Engineer: The starting design is an antibody Fv against an ArsR family transcriptional regulator from Hyphomonadaceae.

Target: MNDEIASSAFAALGHPNRIRVLRMLVRAGPDGLTVTSLRERLGVPATTFAHHLKALAEAKLVIQDKRGRELYSTANYPLIRDLASFLMVECCVDSACPPQIMETEKNLS

Starting design: VH: EVKLEESGGGLVQPGGSMKLSCAASGFTFSDYFMNWVRQSPEKGLEWVAEIDPGGRPDAIYYAESVKERFTILRDDSKSSVYLQMNSLRAEDTGIYYCSRMETVDPILYYFAMDVWGAGTTVTVSS VL: DIQMTQSPTSLSASVGETVTITCRTSENVYDFLTWYQQKQGKSPQVLVYNADNLEDGVPSRFSGSGSGTQYSLKINSLQPEDFGTYYCQHTYGKTITFGGGTKLEIK

Here is the predicted structure of the unmutated complex.
């Protein structure tokens, strides 16, 4: 994980609707949801939804799988895990690190 | 030039069989959903069958009216789609078109039949 | 299967008039709705996709609208080349269904 990949992913999460979409997919599990199901649950106009989904897919936070004339979206669980770990890696390496902070890093790795 | 050319139509008796062919050119055939659609004065346009890219057996769909009597097949090496029609009935009479299904919105994943052949006529009559 | 009810079945109109054709579906098709035009002796051509998007090369006097279970095709200021038969179609789910068609004739 480098700063450029992490920055792109966090920028894509910089909107409440994109966070909601990603969390819906995280809850749905590895089978994912159709584009129609996501759009219905989010409840915004189709063009607004398409913009948000495109941003998440371009940032690779969402993986899309074509199954006939249906498009399934799934959360990119490895990337999401790596982003969480990226924020906490090398915790306090330039100073003394309290035990609570070190414990938090272990729980994310 | 993107082109679809149907052939194989003609006169057939009720209970008979017929095989239609559709030759494609001008595009990467293996990437596209292919369909058969028929037309009669009584019913207008009626979708018959669809076969997905790659020709997977579990990725084939039929209208209920033709299910278990018709078989759609594709041969990507010949850029061709076929319709095997068995146990033909008078109500199967019509013009049979093959059509290419194209995504018209890749993000929302919408489709339209953007290219059609000129059609081949099937007449089921005694 | 999703039922498609298209109305009117036929329509007579004069050049310069505005007409509207409607398509009702038995359940929500989520804008997976396409309008086709078929001229006598020819195969169908796409006019409008995604319920309200014009295909390239289609004149702006055509417009689509609607959502859910009700959709409309409007033709403003009819031209001689607009006479023919119009079909709606859904592509939602595993099946595809056309409306019964609307024959648009010169008055």
């Amino acid at each position: 994980m480098n700063d450029e990949i992490a920055s792109s992913a966090f920028a894509a999460l910089g909107h409440p609707n994109r966070i909601r979409v990603l969390r819906m997919l995280v809850r749905a599990g590895p089978d994912g949801l159709t584009v129609t199901s996501l759009r219905e649950r989010l409840g915004v106009p189709a063009t607004t939804f398409a913009h948000h989904l495109k941003a998440l897919a371009e940032a690779k936070l969402v993986i899309q799988d074509k199954r006939g004339r249906e498009l399934y979206s799934t959360a990119n669980y490895p990337l999401i895990r790596d982003l969480a770990s990226f924020l906490m890696v090398e915790c306090c390496v330039d100073s003394a690190c309290p035990p609570q902070i070190m414990e938090t890093e272990k729980n994310l790795s | 030039e993107v082109k679809l050319e149907e052939s194989g139509g003609g006169l057939v008796q009720p209970g008979g069989s017929m095989k239609l062919s559709c030759a494609a050119s001008g595009f990467t055939f293996s990437d596209y959903f292919m369909n058969w659609v028929r037309q009669s004065p009584e019913k207008g346009l009626e979708w018959v069958a669809e076969i997905d890219p790659g020709g997977r057996p579990d990725a084939i769909y039929y209208a209920e009216s033709v299910k278990e009597r018709f078989t759609i097949l594709r041969d990507d090496s010949k850029s061709s789609v076929y319709l095997q029609m068995n146990s033909l009935r008078a109500e199967d009479t019509g013009i049979y078109y093959c059509s290419r299904m194209e995504t018209v919105d890749p993000i929302l994943y919408y489709f339209a039949m953007d290219v059609w052949g000129a059609g081949t006529t099937v007449t089921v009559s005694s | 299967d999703i039922q498609m009810t298209q109305s009117p079945t036929s329509l007579s109109a004069s050049v310069g008039e505005t007409v509207t054709i409607t398509c009702r579906t038995s359940e929500n098709v989520y804008d997976f709705l396409t309008w086709y035009q078929q001229k006598q002796g020819k195969s169908p051509q796409v006019l409008v996709y995604n319920a309200d998007n014009l295909e390239d090369g289609v004149p702006s006097r055509f417009s689509g609208s609607g959502s859910g279970t009700q959709y409309s095709l409007k033709i403003n200021s009819l031209q001689p080349e607009d006479f023919g038969t119009y079909y709606c179609q859904h592509t939602y789910g595993k099946t595809i269904t056309f409306g019964g068609g609307t024959k648009l004739e010169i008055k």

How does it sit?

Analyst: Every structure and outcome here is a prediction from a modelled complex, not a measurement. Numbering runs sequentially along each chain. The target's loop residue Arg69 lies among VH Phe33, Glu50, Met101, Tyr109 and Phe111 and the third VL loop. VH Ile107 and Leu108 rest on the target helix spanning Ala46 to Lys54, while VL Tyr30 meets target Thr36, Arg39 and Glu40.

Engineer: Take VH E50M with VL T95Y. Glu50 forms a salt bridge with target Arg69, which Thr95 only grazes. Is this design worse than the parent?

Analyst: Yes, it is predicted to be worse, with no reliable placement on the target. Methionine cannot balance the arginine's charge, a likely cause, though the bulky tyrosine may contribute.

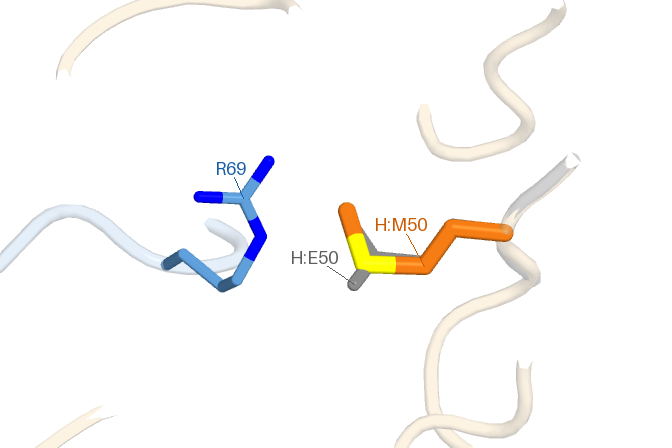
VH E50M overlaid on the parent's pose near target Arg69, with the old side chain gray, the new orange and the target blue. In every panel, a dashed line is a polar contact in that particular model; the text goes by what most predictions agree on, which may be fewer bonds.

Engineer: Consider VH P106V with VL Y30Q and K94W. Pro106 brushes target Leu71, Tyr30 lies against Thr36 and hydrogen-bonds to Arg39 and Glu40, and Lys94 has a backbone bond to Arg69. Better binder or worse?

Analyst: A worse one, by prediction, and its pose is uncertain. Losing Tyr30's ring or proline's stiffness could matter, but the mutations cannot be separated.

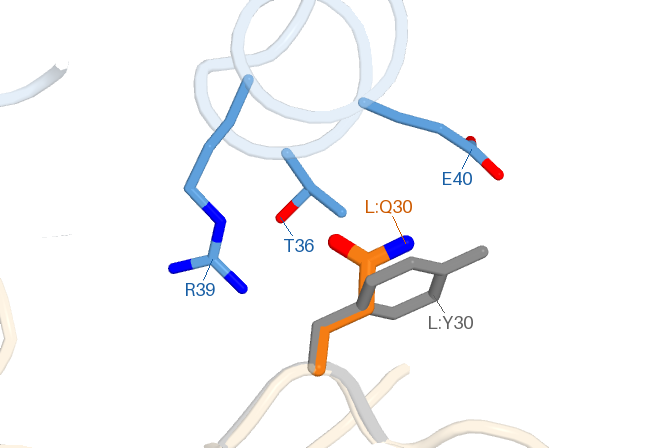
VL Y30Q overlaid on the parent's pose beside target Thr36, Arg39 and Glu40.

Engineer: VH Asp52 sits at the edge of target Gly68. Evaluate the effect of D52R on affinity.

Analyst: Predicted affinity decreases, and no dependable pose emerges. A long, positive side chain probably suits a region holding target Arg67 and Arg69 poorly.

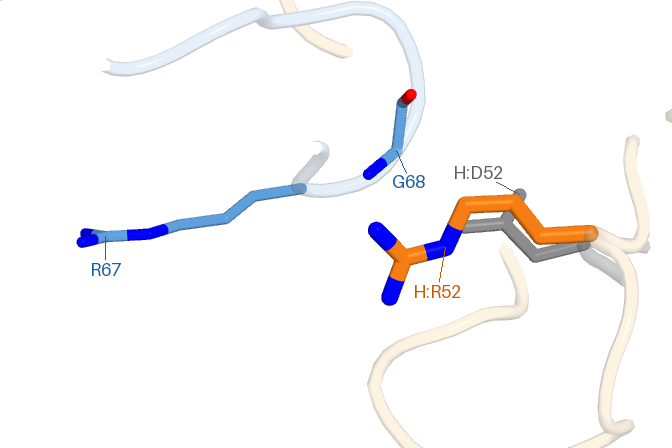
VH D52R near target Arg67 and Gly68.

Engineer: VH Phe111 rests against target Arg69. Would you expect F111L to loosen the hold?

Analyst: Yes, the modelled hold loosens, leaving the placement unclear. An aromatic face can stack on arginine's flat, charged end, and leucine presumably cannot substitute.

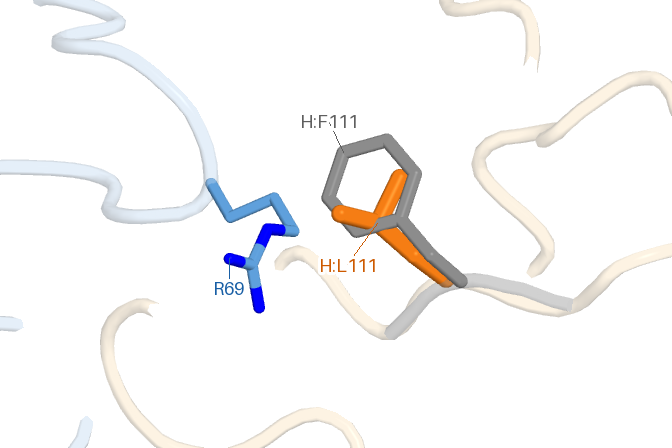
VH F111L beside target Arg69.

Engineer: VL Ile96 also contacts target Arg69. After I96S, does the binder attach better?

Analyst: No, it is predicted to attach about as before. Serine hardly reaches Arg69, but VL Thr95 gains a backbone hydrogen bond to it, perhaps compensating. The parent stays.

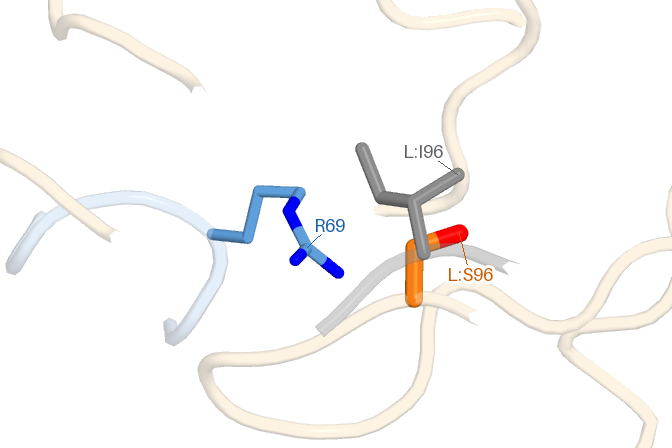
VL I96S beside target Arg69.

Engineer: Try VL G93R with I96L. Gly93 bonds to target Arg69 through its backbone, and Ile96 leans on that arginine. Is this worse than the parent?

Analyst: No, it is predicted to be equivalent, and is not kept. Arg93 retains the backbone bond, which needs no particular side chain, and Leu96 makes much the same contact as isoleucine.

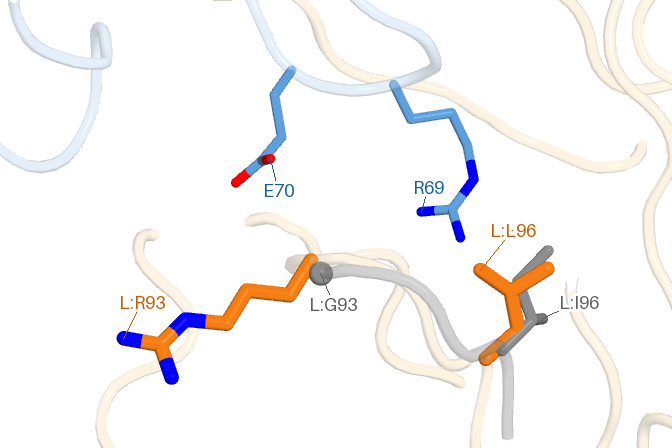
VL G93R and I96L near target Arg69 and Glu70.

Engineer: VL Phe32 skims target Thr36, and VL Tyr92 presses against it. Do F32Y and Y92L make a better or a worse binder?

Analyst: A better binder in the predictions, and this becomes the parent. Tyr32 now rests on Thr36, while Leu92 only grazes Thr36 and Arg69. The smaller leucine may make room for the tyrosine, though neither mutation is seen alone.

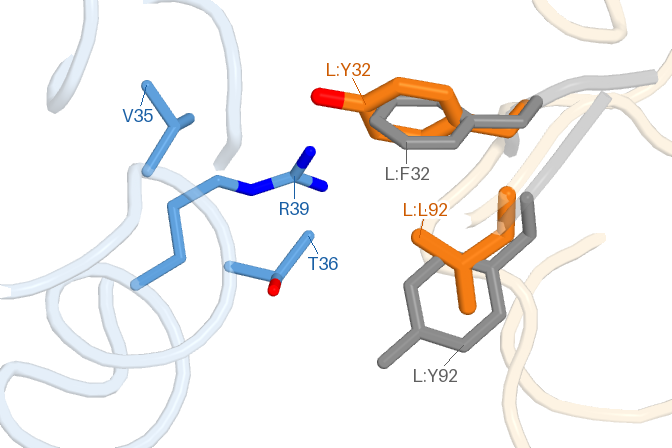
VL F32Y and Y92L near target Val35, Thr36 and Arg39.

Engineer: Evaluate VH F33H, I107G and Y109F. Phe33 covers target Gly68 and Arg69, and Ile107 meets Ala50 and Lys54. Tyr109 lies along Lys66, Arg69, Glu70 and Leu71 and hydrogen-bonds to Gly68's backbone.

Analyst: Predicted affinity falls sharply, with no trustworthy pose. Histidine is smaller and more polar, glycine removes the side chain against the helix, and phenylalanine lacks tyrosine's hydroxyl. Any of these could be responsible.

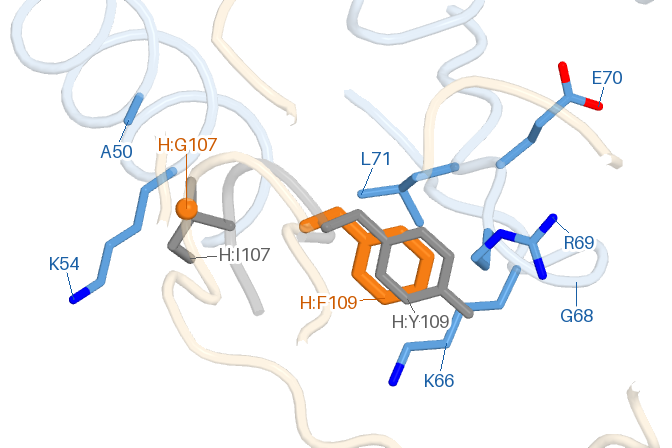
VH Y109F and I107G with target Ala50, Lys54, Lys66 and Gly68 through Leu71.

Engineer: Would VH E50R and D52E with VL Y30F loosen the hold? Glu50 pairs with target Arg69, Asp52 borders Gly68, and Tyr30 engages Thr36, Arg39 and Glu40.

Analyst: Yes, the predicted hold loosens greatly, and the Fv finds no clear position. Arg50 would put a positive charge against target Arg69. That is the likeliest problem, and fits the E50M result, but both designs carry other mutations.

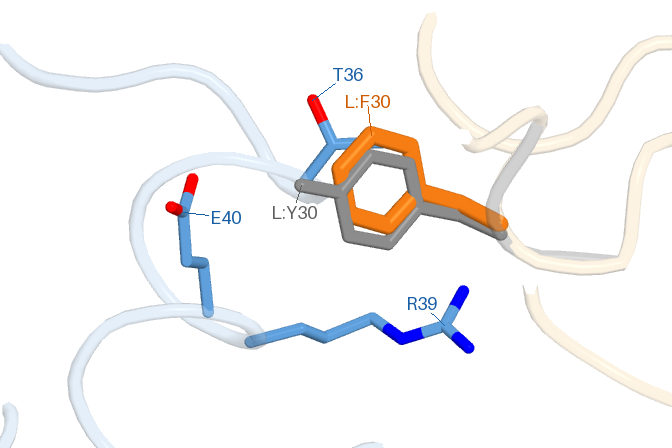
VL Y30F overlaid on the parent's pose beside target Thr36, Arg39 and Glu40.

Engineer: VH Ile107 touches target Ala50 and Lys54, and VH Leu108 touches Ala46, Phe49 and Ala50. After I107L and L108D, does the binder attach better?

Analyst: No, it is predicted to attach far less well, and its placement is unresolved. Burying aspartate against that nonpolar patch is probably costlier than exchanging isoleucine for leucine.

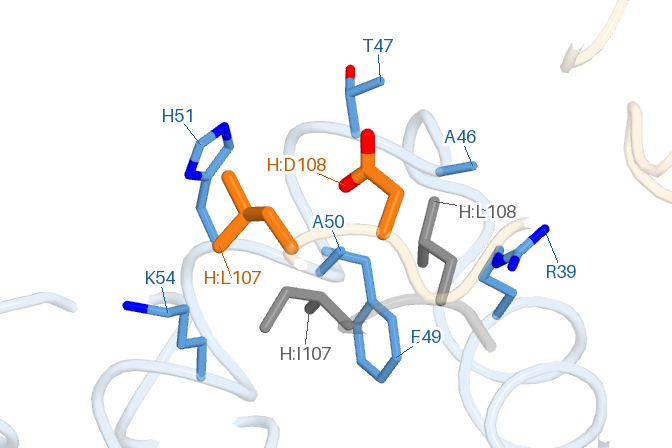
VH L108D and I107L near target Ala46, Phe49, Ala50 and Lys54.

Engineer: VH Tyr110 hydrogen-bonds to target Arg39, and VL Tyr32 sits on Thr36. Is the design with VH Y110R and VL Y32R worse than the parent?

Analyst: Yes, far worse by prediction, without a credible pose. Both mutations trade a ring for a positive charge near target Arg39, so repulsion and lost packing are plausible causes.

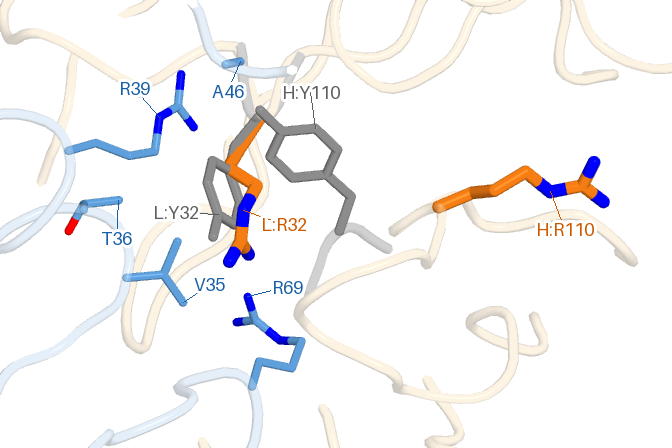
VL Y32R and VH Y110R overlaid on the parent's pose near target Thr36, Arg39 and Arg69.

Engineer: What about VH L108Y with VL L92S? Leu108 sits on target Ala46, Phe49 and Ala50, and Leu92 lightly touches Thr36 and Arg69. Better or worse?

Analyst: The prediction is a much worse binder with no settled pose. Tyrosine may be too large for leucine's place on the helix, although serine's lost bulk could also matter.

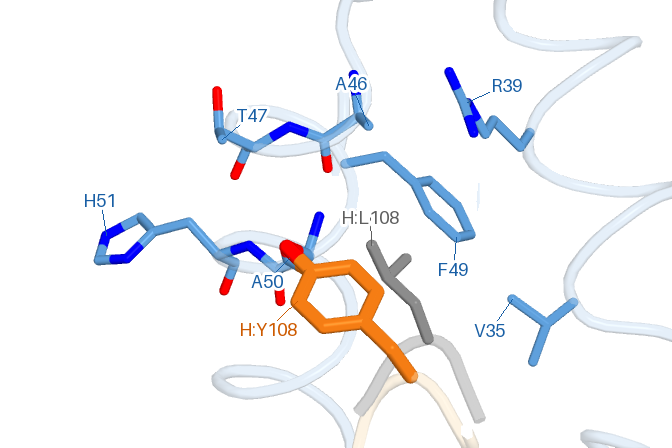
VH L108Y near target Arg39, Ala46, Phe49 and Ala50.

Engineer: VH Gly54 has no lasting contact with the target. Evaluate G54N.

Analyst: Predicted affinity increases, and this becomes the parent. Asn54 makes no steady contact either, but nearby VH Arg56 gains a hydrogen bond to the backbone of target Lys66. Asparagine may favor a loop shape that brings Arg56 within reach.

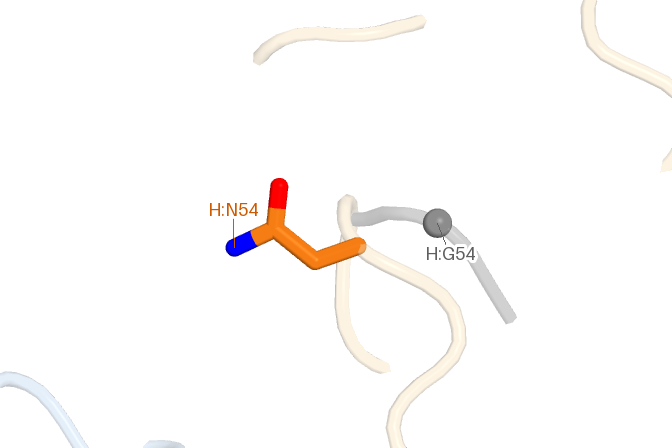
VH G54N, with no target residue close enough to be drawn.

Engineer: Neither VH Ala112 nor VL Val29 steadily touches the target. Would you expect VH A112I with VL V29I to loosen the hold?

Analyst: Yes, it loosens in the prediction. Both positions stay off the target, yet VH Arg56 and Tyr110 lose their hydrogen bonds to target Lys66 and Arg39, and VH Met101 leaves Arg69. Added bulk may shift the loops, but which mutation does so is unclear.

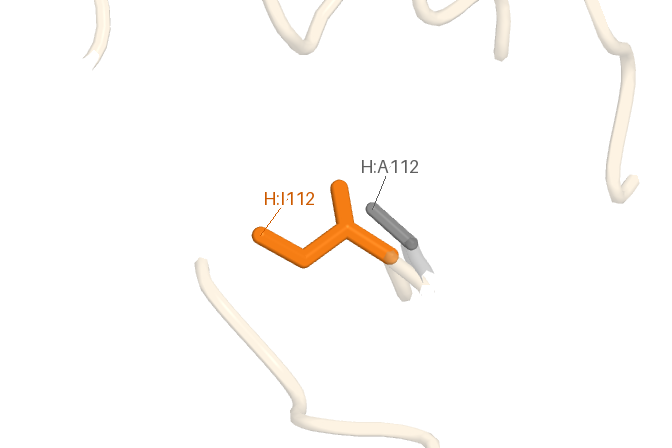
VH A112I, with no target residue close enough to be drawn.

Engineer: Take VH A59G and F111W with VL L92S. Ala59 brushes target Gly68, Phe111 lies against Arg69, and Leu92 skims Thr36 and Arg69. Does it attach better?

Analyst: No, predicted attachment is far poorer. Trp111 keeps the contact with target Arg69 and bonds to its backbone, and VL Lys94 gains a backbone bond to that arginine. However, Gly59 and Ser92 lose touch, VH Met101 leaves Arg69, and VH Arg56 and Tyr109 lose their bonds to target Lys66 and Gly68. The larger ring may displace its neighbors, though L92S appears in another much weaker design too.

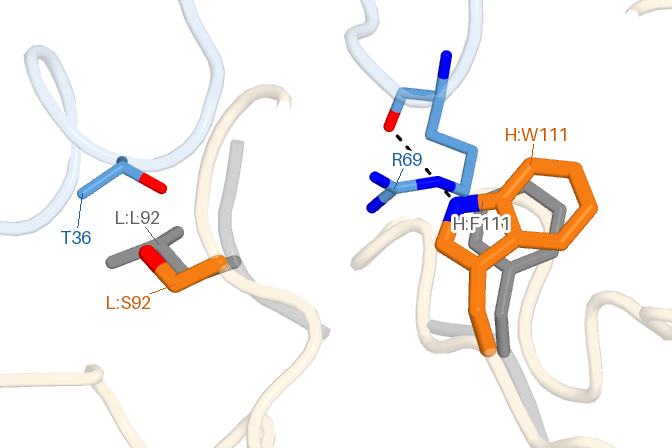
VH F111W and VL L92S near target Thr36 and Arg69.

Engineer: Consider VH Y109Q with VL D31R and L92I. Tyr109 spans the target from Lys66 to Leu71, Asp31 forms a salt bridge with Arg39 in this parent, and Leu92 grazes Thr36 and Arg69. Is this worse?

Analyst: Yes, it is predicted to be far worse. Gln109 bonds to target Lys66 and touches Leu71, but gives up Gly68, Arg69 and Glu70. Arg31 has no steady contact, while Ile92 rests on Thr36. Losing the ring and the salt bridge probably outweighs the gains.

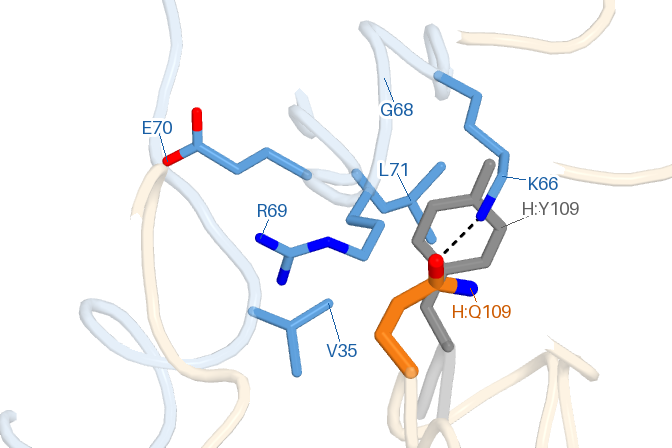
VH Y109Q with target Val35, Lys66 and Gly68 through Leu71.

Engineer: VH Glu102, Val104 and Ala112 make no persistent target contact. Do E102K, V104T and A112I give a better or a worse binder?

Analyst: A better binder, by prediction, and it becomes the parent. None of the new residues steadily touches the target, and VL Tyr30 loses its hydrogen bond to target Glu40, so the contacts do not explain the gain. A112I evidently can be accommodated in this combination.

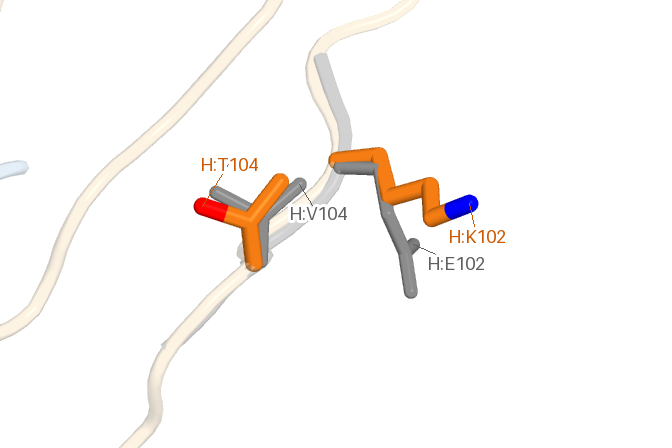
VH E102K and V104T, with no target residue close enough to be drawn.

Engineer: Which design is best overall?

Analyst: That one, carrying VH G54N, E102K, V104T and A112I with VL F32Y and Y92L. It is predicted to bind far better than the start, with moderate confidence in the modelled interface.

Final design: VH: EVKLEESGGGLVQPGGSMKLSCAASGFTFSDYFMNWVRQSPEKGLEWVAEIDPNGRPDAIYYAESVKERFTILRDDSKSSVYLQMNSLRAEDTGIYYCSRMKTTDPILYYFIMDVWGAGTTVTVSS VL: DIQMTQSPTSLSASVGETVTITCRTSENVYDYLTWYQQKQGKSPQVLVYNADNLEDGVPSRFSGSGSGTQYSLKINSLQPEDFGTYYCQHTLGKTITFGGGTKLEIK

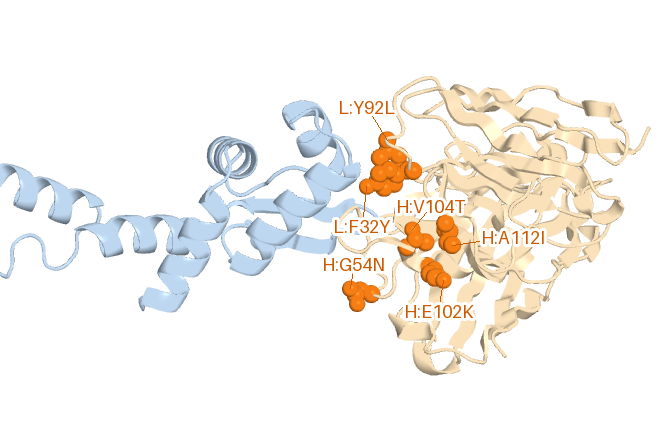
The whole final complex, with the target pale blue, the binder pale orange and side chains that differ from the start as orange spheres.

Engineer: What does this target want from a binder?

Analyst: The predictions favor surrounding target Arg69 with an acid at VH 50, aromatic rings at VH Phe33, Tyr109 and Phe111, and backbone hydrogen bonds from the third VL loop. On the helix carrying target Ala46, Phe49 and Ala50, they favor medium-sized nonpolar side chains, VH Ile107 and Leu108. Around target Thr36 and Arg39, they favor tyrosines at VL 30, VL 32 and VH 110, with leucine at VL 92. VL 93 and 96 tolerate the substitutions tried, and loop positions off the interface can help or hurt.

They disfavor new positive charge facing target Arg39 or Arg69, charge or extra bulk at VH 108, and shrinking the rings around Arg69. Most of these preferences are inferred from combined mutations; the isolated evidence is against VH D52R and F111L and for VH G54N.